Mutating a minibinder against a Mycolicibacterium helix-turn-helix protein

The target was a helix-turn-helix protein from Mycolicibacterium.

Target sequence: MVRVPLSPEQIRAGQRLGALIRTARAGRAPDEIARAAGISPETLRKIEVGRMPSPSFGTVVGLCEALGLPLQQAVEVWRGDGDEQIAI

Starting binder: SEEEIEEKMDEIDFDEFVKYLEKYEKKAAELGIDPKEFFEEYPDNGREPAKKILKEILELEEQ

Structure prediction before any mutation:
Amino acid sequence: MVRVPLSPEQIRAGQRLGALIRTARAGRAPDEIARAAGISPETLRKIEVGRMPSPSFGTVVGLCEALGLPLQQAVEVWRGDGDEQIAI
Amino acid sequence: SEEEIEEKMDEIDFDEFVKYLEKYEKKAAELGIDPKEFFEEYPDNGREPAKKILKEILELEEQ
């Protein structure tokens, strides 16, 4: 493991990202989305539940492409600055 | 180079990318550029547009 451990806030950001990804996947098959993104279904599940809070940039890009998510939305959710904007 | 950016795509985690992006957005605002318009220049999802985004952000970081 060459990655530096994440702070508690970074872990929470990853949980927000994972929830976004899970919601965007909705009823589509995890295996299909994982294959399109170039990761295993197990890795996708870990990302969705926050067990892999900071995936590589390439992985996030691949998931956004497979799900039709704008990359900007993933950034906004990661930042958490828009928690109040959810109430709009 | 293209090979270096391709490697960075898988080396940089999303947290690091967002930190670099924040610096880019701050500089863009100082130049009178709306940071939200940056993503509008790359409206298509995909690895190639994302590589262009990352390249621009990292080039600014080198300044």
């Amino acid at each position: 493991m060459v990655r530096v451990p994440l702070s508690p806030e970074q872990i929470r950001a990853g949980q927000r990202l994972g929830a976004l990804i899970r919601t965007a996947r909705a009823g589509r098959a995890p295996d299909e989305i994982a294959r399109a993104a170039g990761i295993s279904p197990e890795t996708l599940r870990k990302i969705e539940v926050g067990r892999m809070p900071s995936p590589s940039f390439g992985t996030v890009v691949g998931l956004c492409e497979a799900l039709g998510l704008p990359l900007q939305q993933a950034v906004e959710v990661w930042r958490g600055d828009g928690d109040e904007q959810i109430a709009i | 180079s293209e090979e270096e950016i391709e490697e960075k795509m898988d080396e940089i985690d999303f947290d690091e990318f967002v930190k670099y992006l924040e610096k880019y957005e701050k500089k863009a605002a100082e130049l009178g550029i709306d940071p939200k318009e940056f993503f509008e220049e790359y409206p298509d999802n995909g690895r190639e547009p994302a590589k262009k985004i990352l390249k621009e952000i990292l080039e600014l970081e080198e300044q």

All structures and effects on binding described here were computed, and none was tested by experiment.

1. We begin with Val18Asn+Glu61Leu. Val18, in the binder's second helix, rested against target Trp78 and Arg79, while binder Glu61 made no lasting contact. The pair was predicted to be beneficial and became the running best. Asn18 kept only the tryptophan contact, and Leu61 stayed off the target. Binder Leu21 now reached target Arg79, and binder Ile12 packed against target Phe57. The interface may have settled more snugly, though neither mutation could be credited alone.

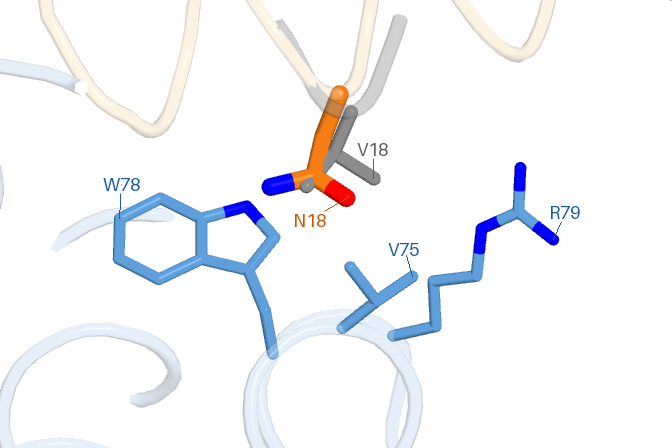
Val18Asn beside target Val75, Trp78 and Arg79, with the old side chain gray, the new one orange and target residues blue. These views use one predicted model apiece and draw its polar contacts as dashes; the text follows the consensus of the predictions, so the two can differ.

2. Phe17Tyr+Phe39Val changed two aromatic residues: Phe17 lay against target Phe57, and Phe39, in a loop, covered target Leu71, Gln72 and Val75. Relative to the running best, this was predicted to be strongly deleterious. No reliable binding arrangement emerged. An added hydroxyl may have suited the nonpolar contact poorly, or valine may have been too short to replace a ring.

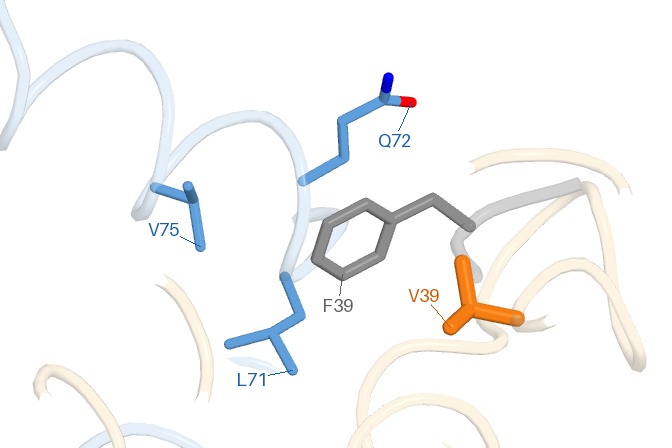
Phe39Val, overlaid on the earlier pose, with target Leu71, Gln72 and Val75.

3. Next came Met9His+Phe14Trp+Leu21Trp. Met9 touched target Phe57, and Leu21 touched target Arg79. Phe14, in the second helix, sat in a hydrophobic pocket formed by target Leu17, Phe57, Val60, Ala74, Val75 and Trp78. The predicted effect was severely deleterious, and the binder could not be placed with confidence. Crowding by the larger rings was one plausible cause.

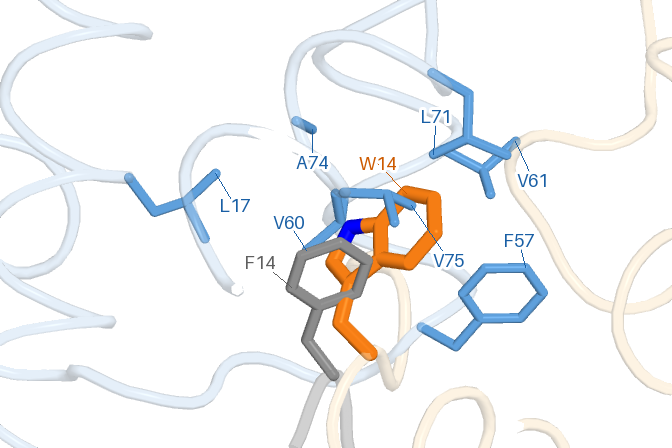
Phe14Trp, overlaid on the earlier pose, among target Leu17, Phe57, Val60 and Val75.

4. Phe14Ala+Asp15Ala+Phe39Ala shortened the pocket residue, the loop phenylalanine, and Asp15, which hydrogen-bonded to target Gln10 and leaned on target Trp78. The combination was predicted to be highly deleterious. The model found no convincing complex, probably because methyl groups could not replace so much contact surface.

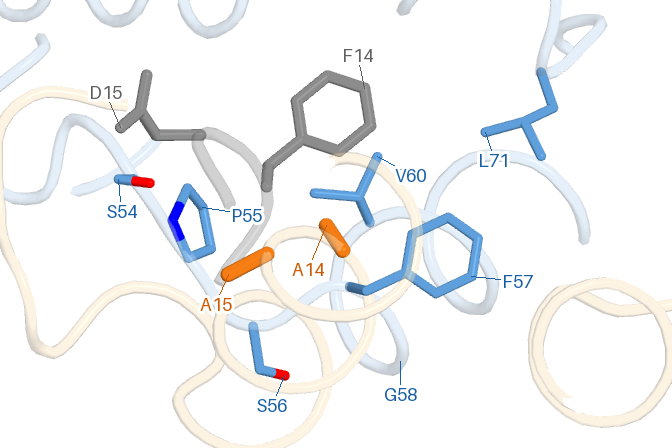
Phe14Ala+Asp15Ala, overlaid on the earlier pose, near target Ser54, Pro55, Phe57 and Val60.

5. In Leu21Ile+Gly46Asn, the leucine had rested on target Arg79, and the loop glycine had grazed target Val61 and Glu65. These mutations were predicted to be deleterious. Ile21 met target Val75 instead, and Asn46 lay against target Glu65. Isoleucine's branching near the backbone may have suited the helix less well, or the loop may have needed glycine's flexibility.

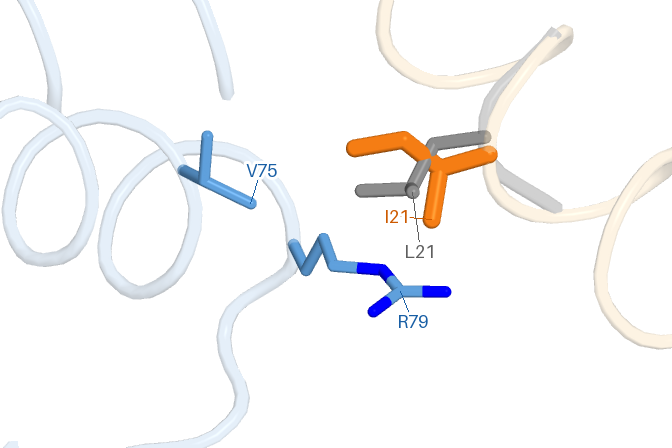
Leu21Ile with target Val75 and Arg79.

6. Phe14Lys+Ala50Met altered the pocket residue and a third-helix alanine that sat against target Phe57 and Val61. A strongly deleterious effect was predicted, with no trustworthy placement of the binder. Burying a charge among nonpolar side chains was probably costly, and methionine may also have lacked room.

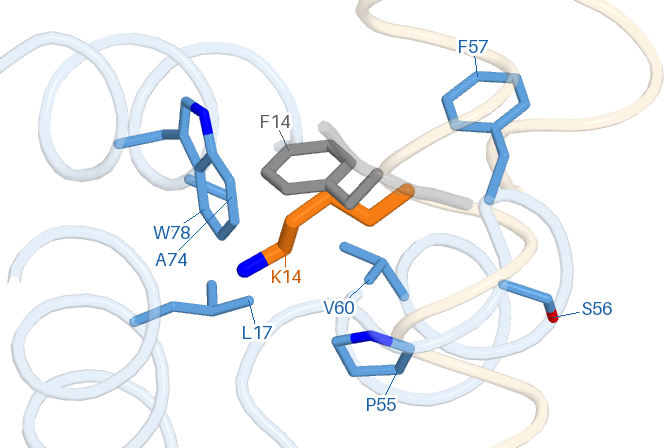
Phe14Lys, overlaid on the earlier pose, among target Leu17, Phe57, Val60 and Trp78.

7. Phe14Ile+Leu54Met changed the pocket residue together with binder Leu54, which touched target Phe57. This trial was predicted to be deleterious. Of the target's pocket residues, Ile14 retained only Val60 and Trp78, and Met54 had no stable contact. The lost hydrophobic packing apparently outweighed a new hydrogen bond from binder Asn18 to target Arg79.

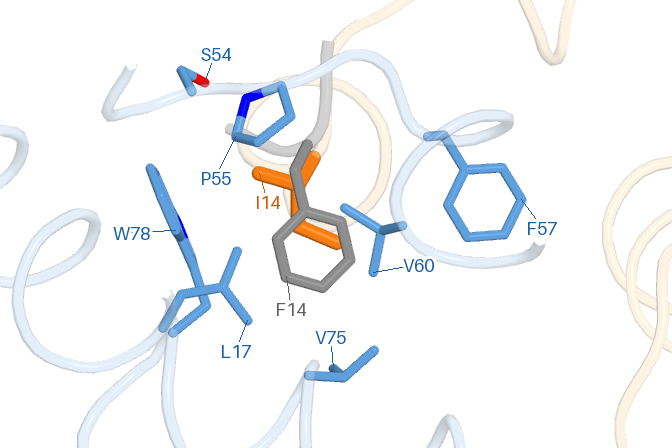
Phe14Ile among target Leu17, Phe57, Val60 and Trp78.

8. Glu3Ala+Asp13Ser paired a first-helix residue that had no steady partner with a loop aspartate hydrogen-bonded to target Ser54. The change was predicted to be neutral and was not kept. Ser13 preserved that bond, which may explain the tolerance, although the backbone of binder Phe14 lost its own bond to the same target serine.

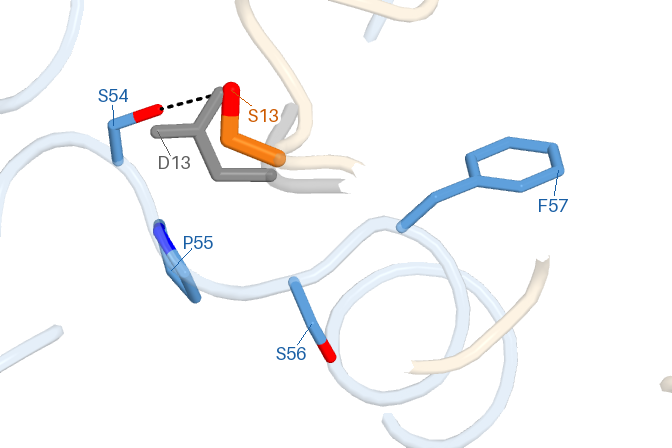
Asp13Ser beside target Ser54, Pro55, Ser56 and Phe57.

9. In Ile12Leu+Phe17Met+Leu21Val, the first two residues had packed against target Phe57 and the third against target Arg79. Together they were predicted to be deleterious. Leu12 kept a backbone hydrogen bond to that phenylalanine but lost its packing, Met17 still touched the ring, and Val21 scarcely reached the arginine. Shape and reach seemed to matter even among nonpolar side chains.

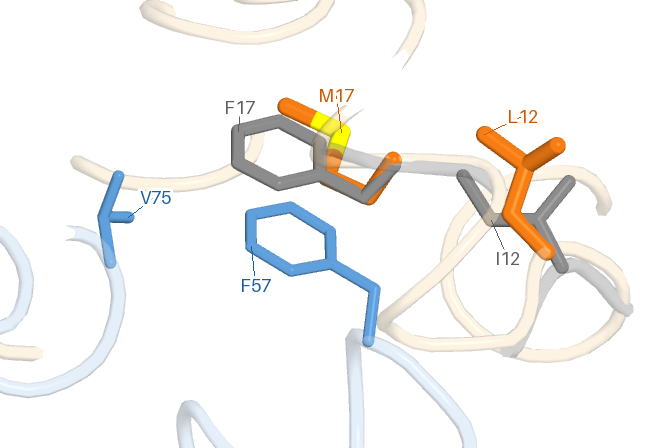
Ile12Leu+Phe17Met with target Phe57 and Val75.

10. Then came Asp15Asn+Pro35Ile+Glu41Lys. Asp15 contacted target Gln10 and Trp78, whereas the two loop residues had no regular target contact. Predicted to be beneficial, this variant became the running best. Asn15 kept the hydrogen bond to target Gln10 and added packing against target Leu6. Binder Asp13 gained a salt bridge to target Arg3, while binder Leu21 left target Arg79. A neutral amide may have suited the partly nonpolar surroundings better than a charge, but its contribution was not isolated.

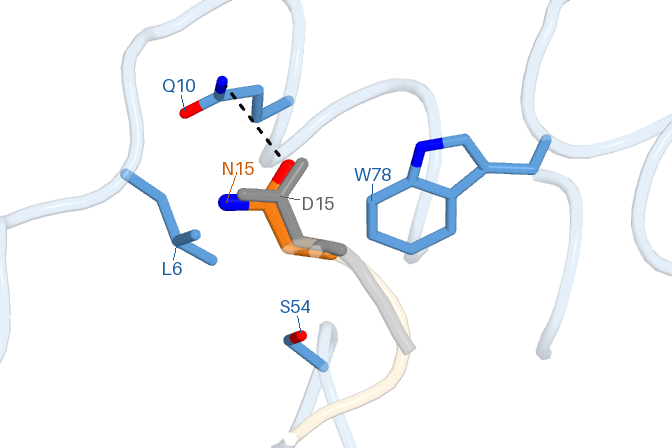
Asp15Asn with target Leu6, Gln10, Ser54 and Trp78.

11. Lys19Glu+Gly46Asn+Ala50Gly followed. Lys19 brushed target Gln10, Gly46 skimmed target Val61 and Glu65, and Ala50 fitted against target Phe57 and Val61. Against the new running best, the set was predicted to be deleterious. Gly50 hardly reached either partner, and binder Asn45 lost its hydrogen bond to the backbone of target Leu69. Removing alanine's methyl group may have weakened both the packing and the helix.

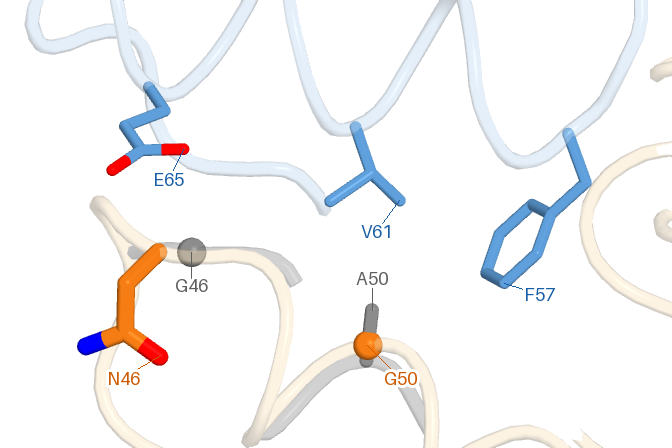
Gly46Asn+Ala50Gly with target Phe57, Val61 and Glu65.

12. Asn18Asp+Leu21Glu+Asn45Ser replaced residues touching target Trp78, Val75 and Glu65, respectively; Asn45 also bonded to the backbone of target Leu69. The result was predicted to be severely deleterious, leaving the binder's position uncertain. Two new carboxylates facing nonpolar side chains were a likely burden, and serine may have been too short for the loop's bond.

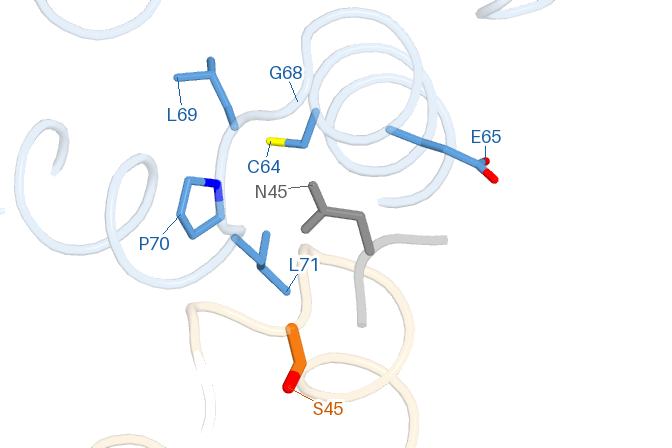
Asn45Ser, overlaid on the earlier pose, near target Cys64, Glu65 and Leu69.

13. In Asn15His+Leu21Tyr+Glu25Ser, all on the second helix, Asn15 had hydrogen-bonded to target Gln10, Leu21 had touched target Val75, and Glu25 had formed a salt bridge with target Arg79. The predicted effect was deleterious. Tyr21 reached both the valine and the arginine, but His15 lost the glutamine bond and Ser25 lost the bridge. The extra packing apparently could not repay those polar losses.

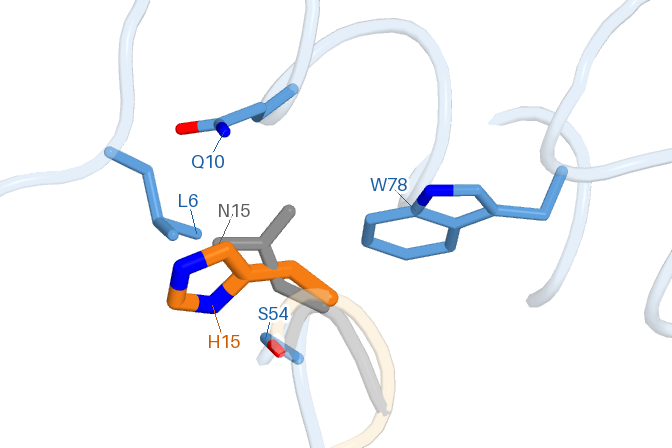
Asn15His with target Leu6, Gln10, Ser54 and Trp78.

14. Glu2Asp+Asp34Ser involved a first-helix residue and a loop residue, neither in steady contact with the target. The pair was predicted to be neutral, so the running best stood. Both replacements stayed off the interface, which probably explained the result, though binder Asn45 stopped packing against target Glu65.

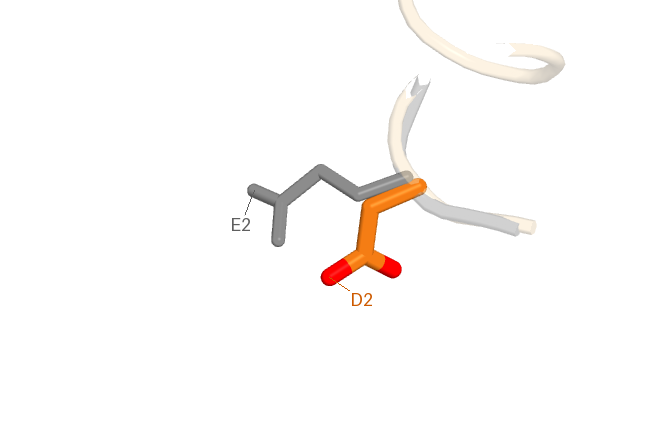
Glu2Asp, with no target residue near enough to draw.

15. Asp13His+Phe14Trp+Phe39Lys changed the partner of target Arg3 and Ser54, the pocket residue, and the ring on target Leu71 and Gln72. This was predicted to be strongly deleterious. The binder shifted, His13 and Lys39 held no contacts, and Trp14 lay against target Trp78 and Arg79 instead of filling the pocket. As in trial 3, tryptophan may have been too large, although it was never tried alone.

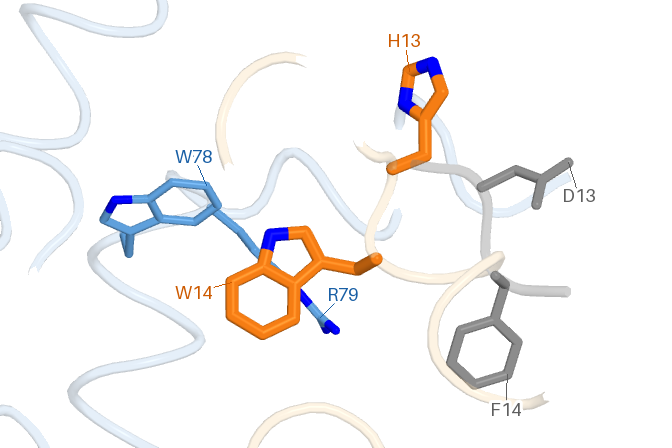
Asp13His+Phe14Trp, with the old binder overlaid on the new pose, near target Trp78 and Arg79.

16. In Glu22Gln+Glu25Asp+Asn45Tyr, Glu22 had grazed target Arg79, Glu25 had paired with its charge, and Asn45 had bonded to the backbone of target Leu69. The three were predicted to be deleterious. Tyr45 bonded to the backbone of target Gly68 instead, Gln22 made no steady contact, and Asp25 only brushed the arginine. Aspartate, one carbon shorter, probably lacked the reach for the bridge.

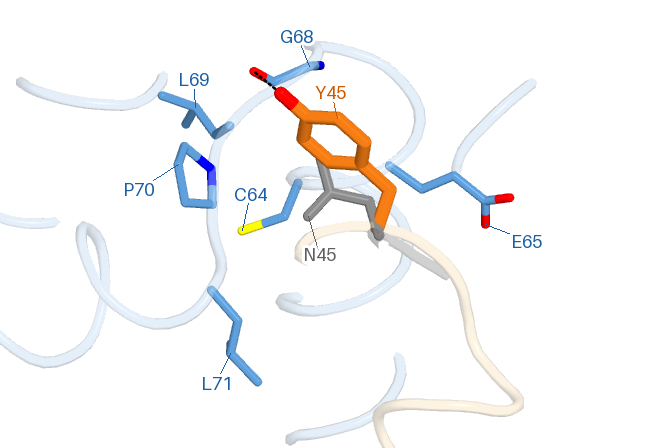
Asn45Tyr near target Glu65, Gly68 and Leu69.

17. Glu22Asp+Gly46Asn altered two marginal contacts, the first with target Arg79 and the second with target Val61 and Glu65. A deleterious effect was predicted. Asp22 gained a salt bridge to that arginine, but binder Asp13 lost its bridge to target Arg3. Asn46 took over the packing against target Glu65 from binder Asn45. Every trial containing Gly46Asn fared worse, suggesting a preference for glycine without proving it.

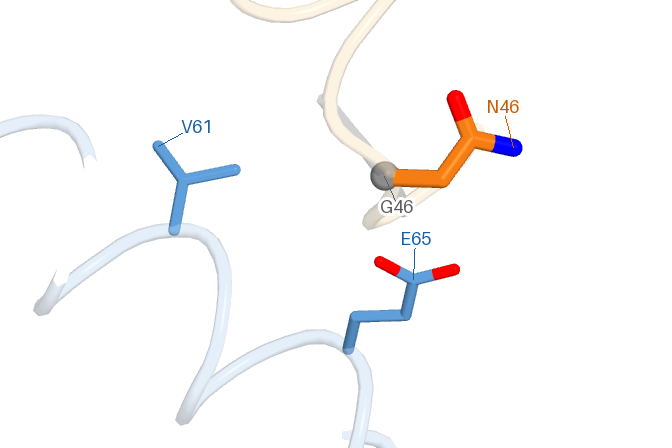
Gly46Asn with target Val61 and Glu65.

18. Asn15Trp+Leu54Trp enlarged the asparagine beside target Leu6, Gln10 and Trp78 and the leucine on target Phe57. The pair was predicted to be deleterious. Trp15 lost the contact with target Leu6 and the hydrogen bond to target Gln10. Trp54 only skimmed target Phe57, and binder Ala50 no longer packed against that ring. The bulky side chains probably disturbed a close fit.

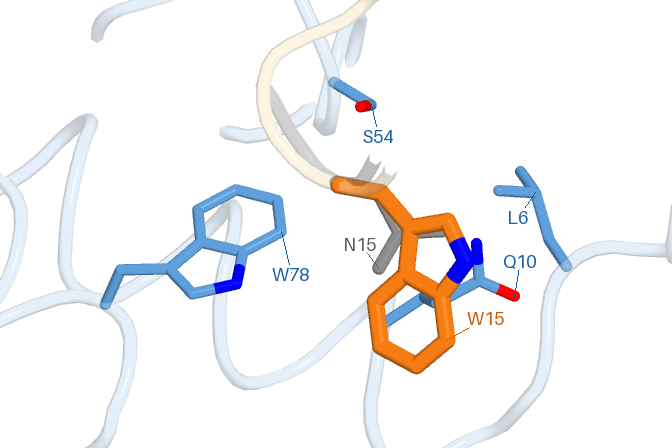
Asn15Trp with target Leu6, Gln10, Ser54 and Trp78.

The overall best came from trial 10 and carried Asp15Asn+Val18Asn+Pro35Ile+Glu41Lys+Glu61Leu. It was predicted to be far better than the starting binder, with a confidently modeled interface.

Final binder: SEEEIEEKMDEIDFNEFNKYLEKYEKKAAELGIDIKEFFEKYPDNGREPAKKILKEILELLEQ

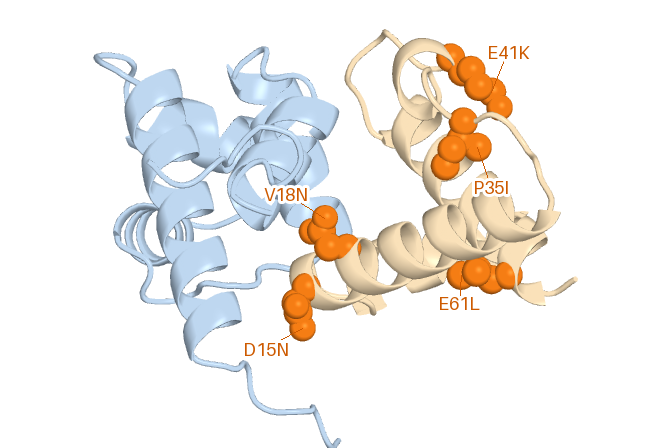
The final complex, with the target pale blue, the binder pale orange and side chains that differ from the start as orange spheres.

So what did this target want? Mutations always came in groups, so the preferences at single positions are inferences. The predictions favored phenylalanine at binder position 14, filling the hydrophobic pocket. They also favored binder Met9, Ile12, Phe17, Ala50 and Leu54 as a nonpolar rim around target Phe57, with binder Leu21 on target Val75 and binder Phe39 on target Leu71 and Gln72. Backbone hydrogen bonds tied binder positions 9, 12 and 14 to target Gly58, Phe57 and Pro55.

Around this core, the predictions favored neutral amides at binder positions 15 and 18 beside target Trp78, and at 45 for bonding to the target backbone. They also favored a small hydrogen-bonding residue at binder position 13 and a glutamate at 25, long enough to reach target Arg79. They argued against shrinking, enlarging or charging the pocket residue, and against replacing binder Leu21, Phe39 or Gly46. Added bulk at binder positions 15, 50 and 54 was also disfavored.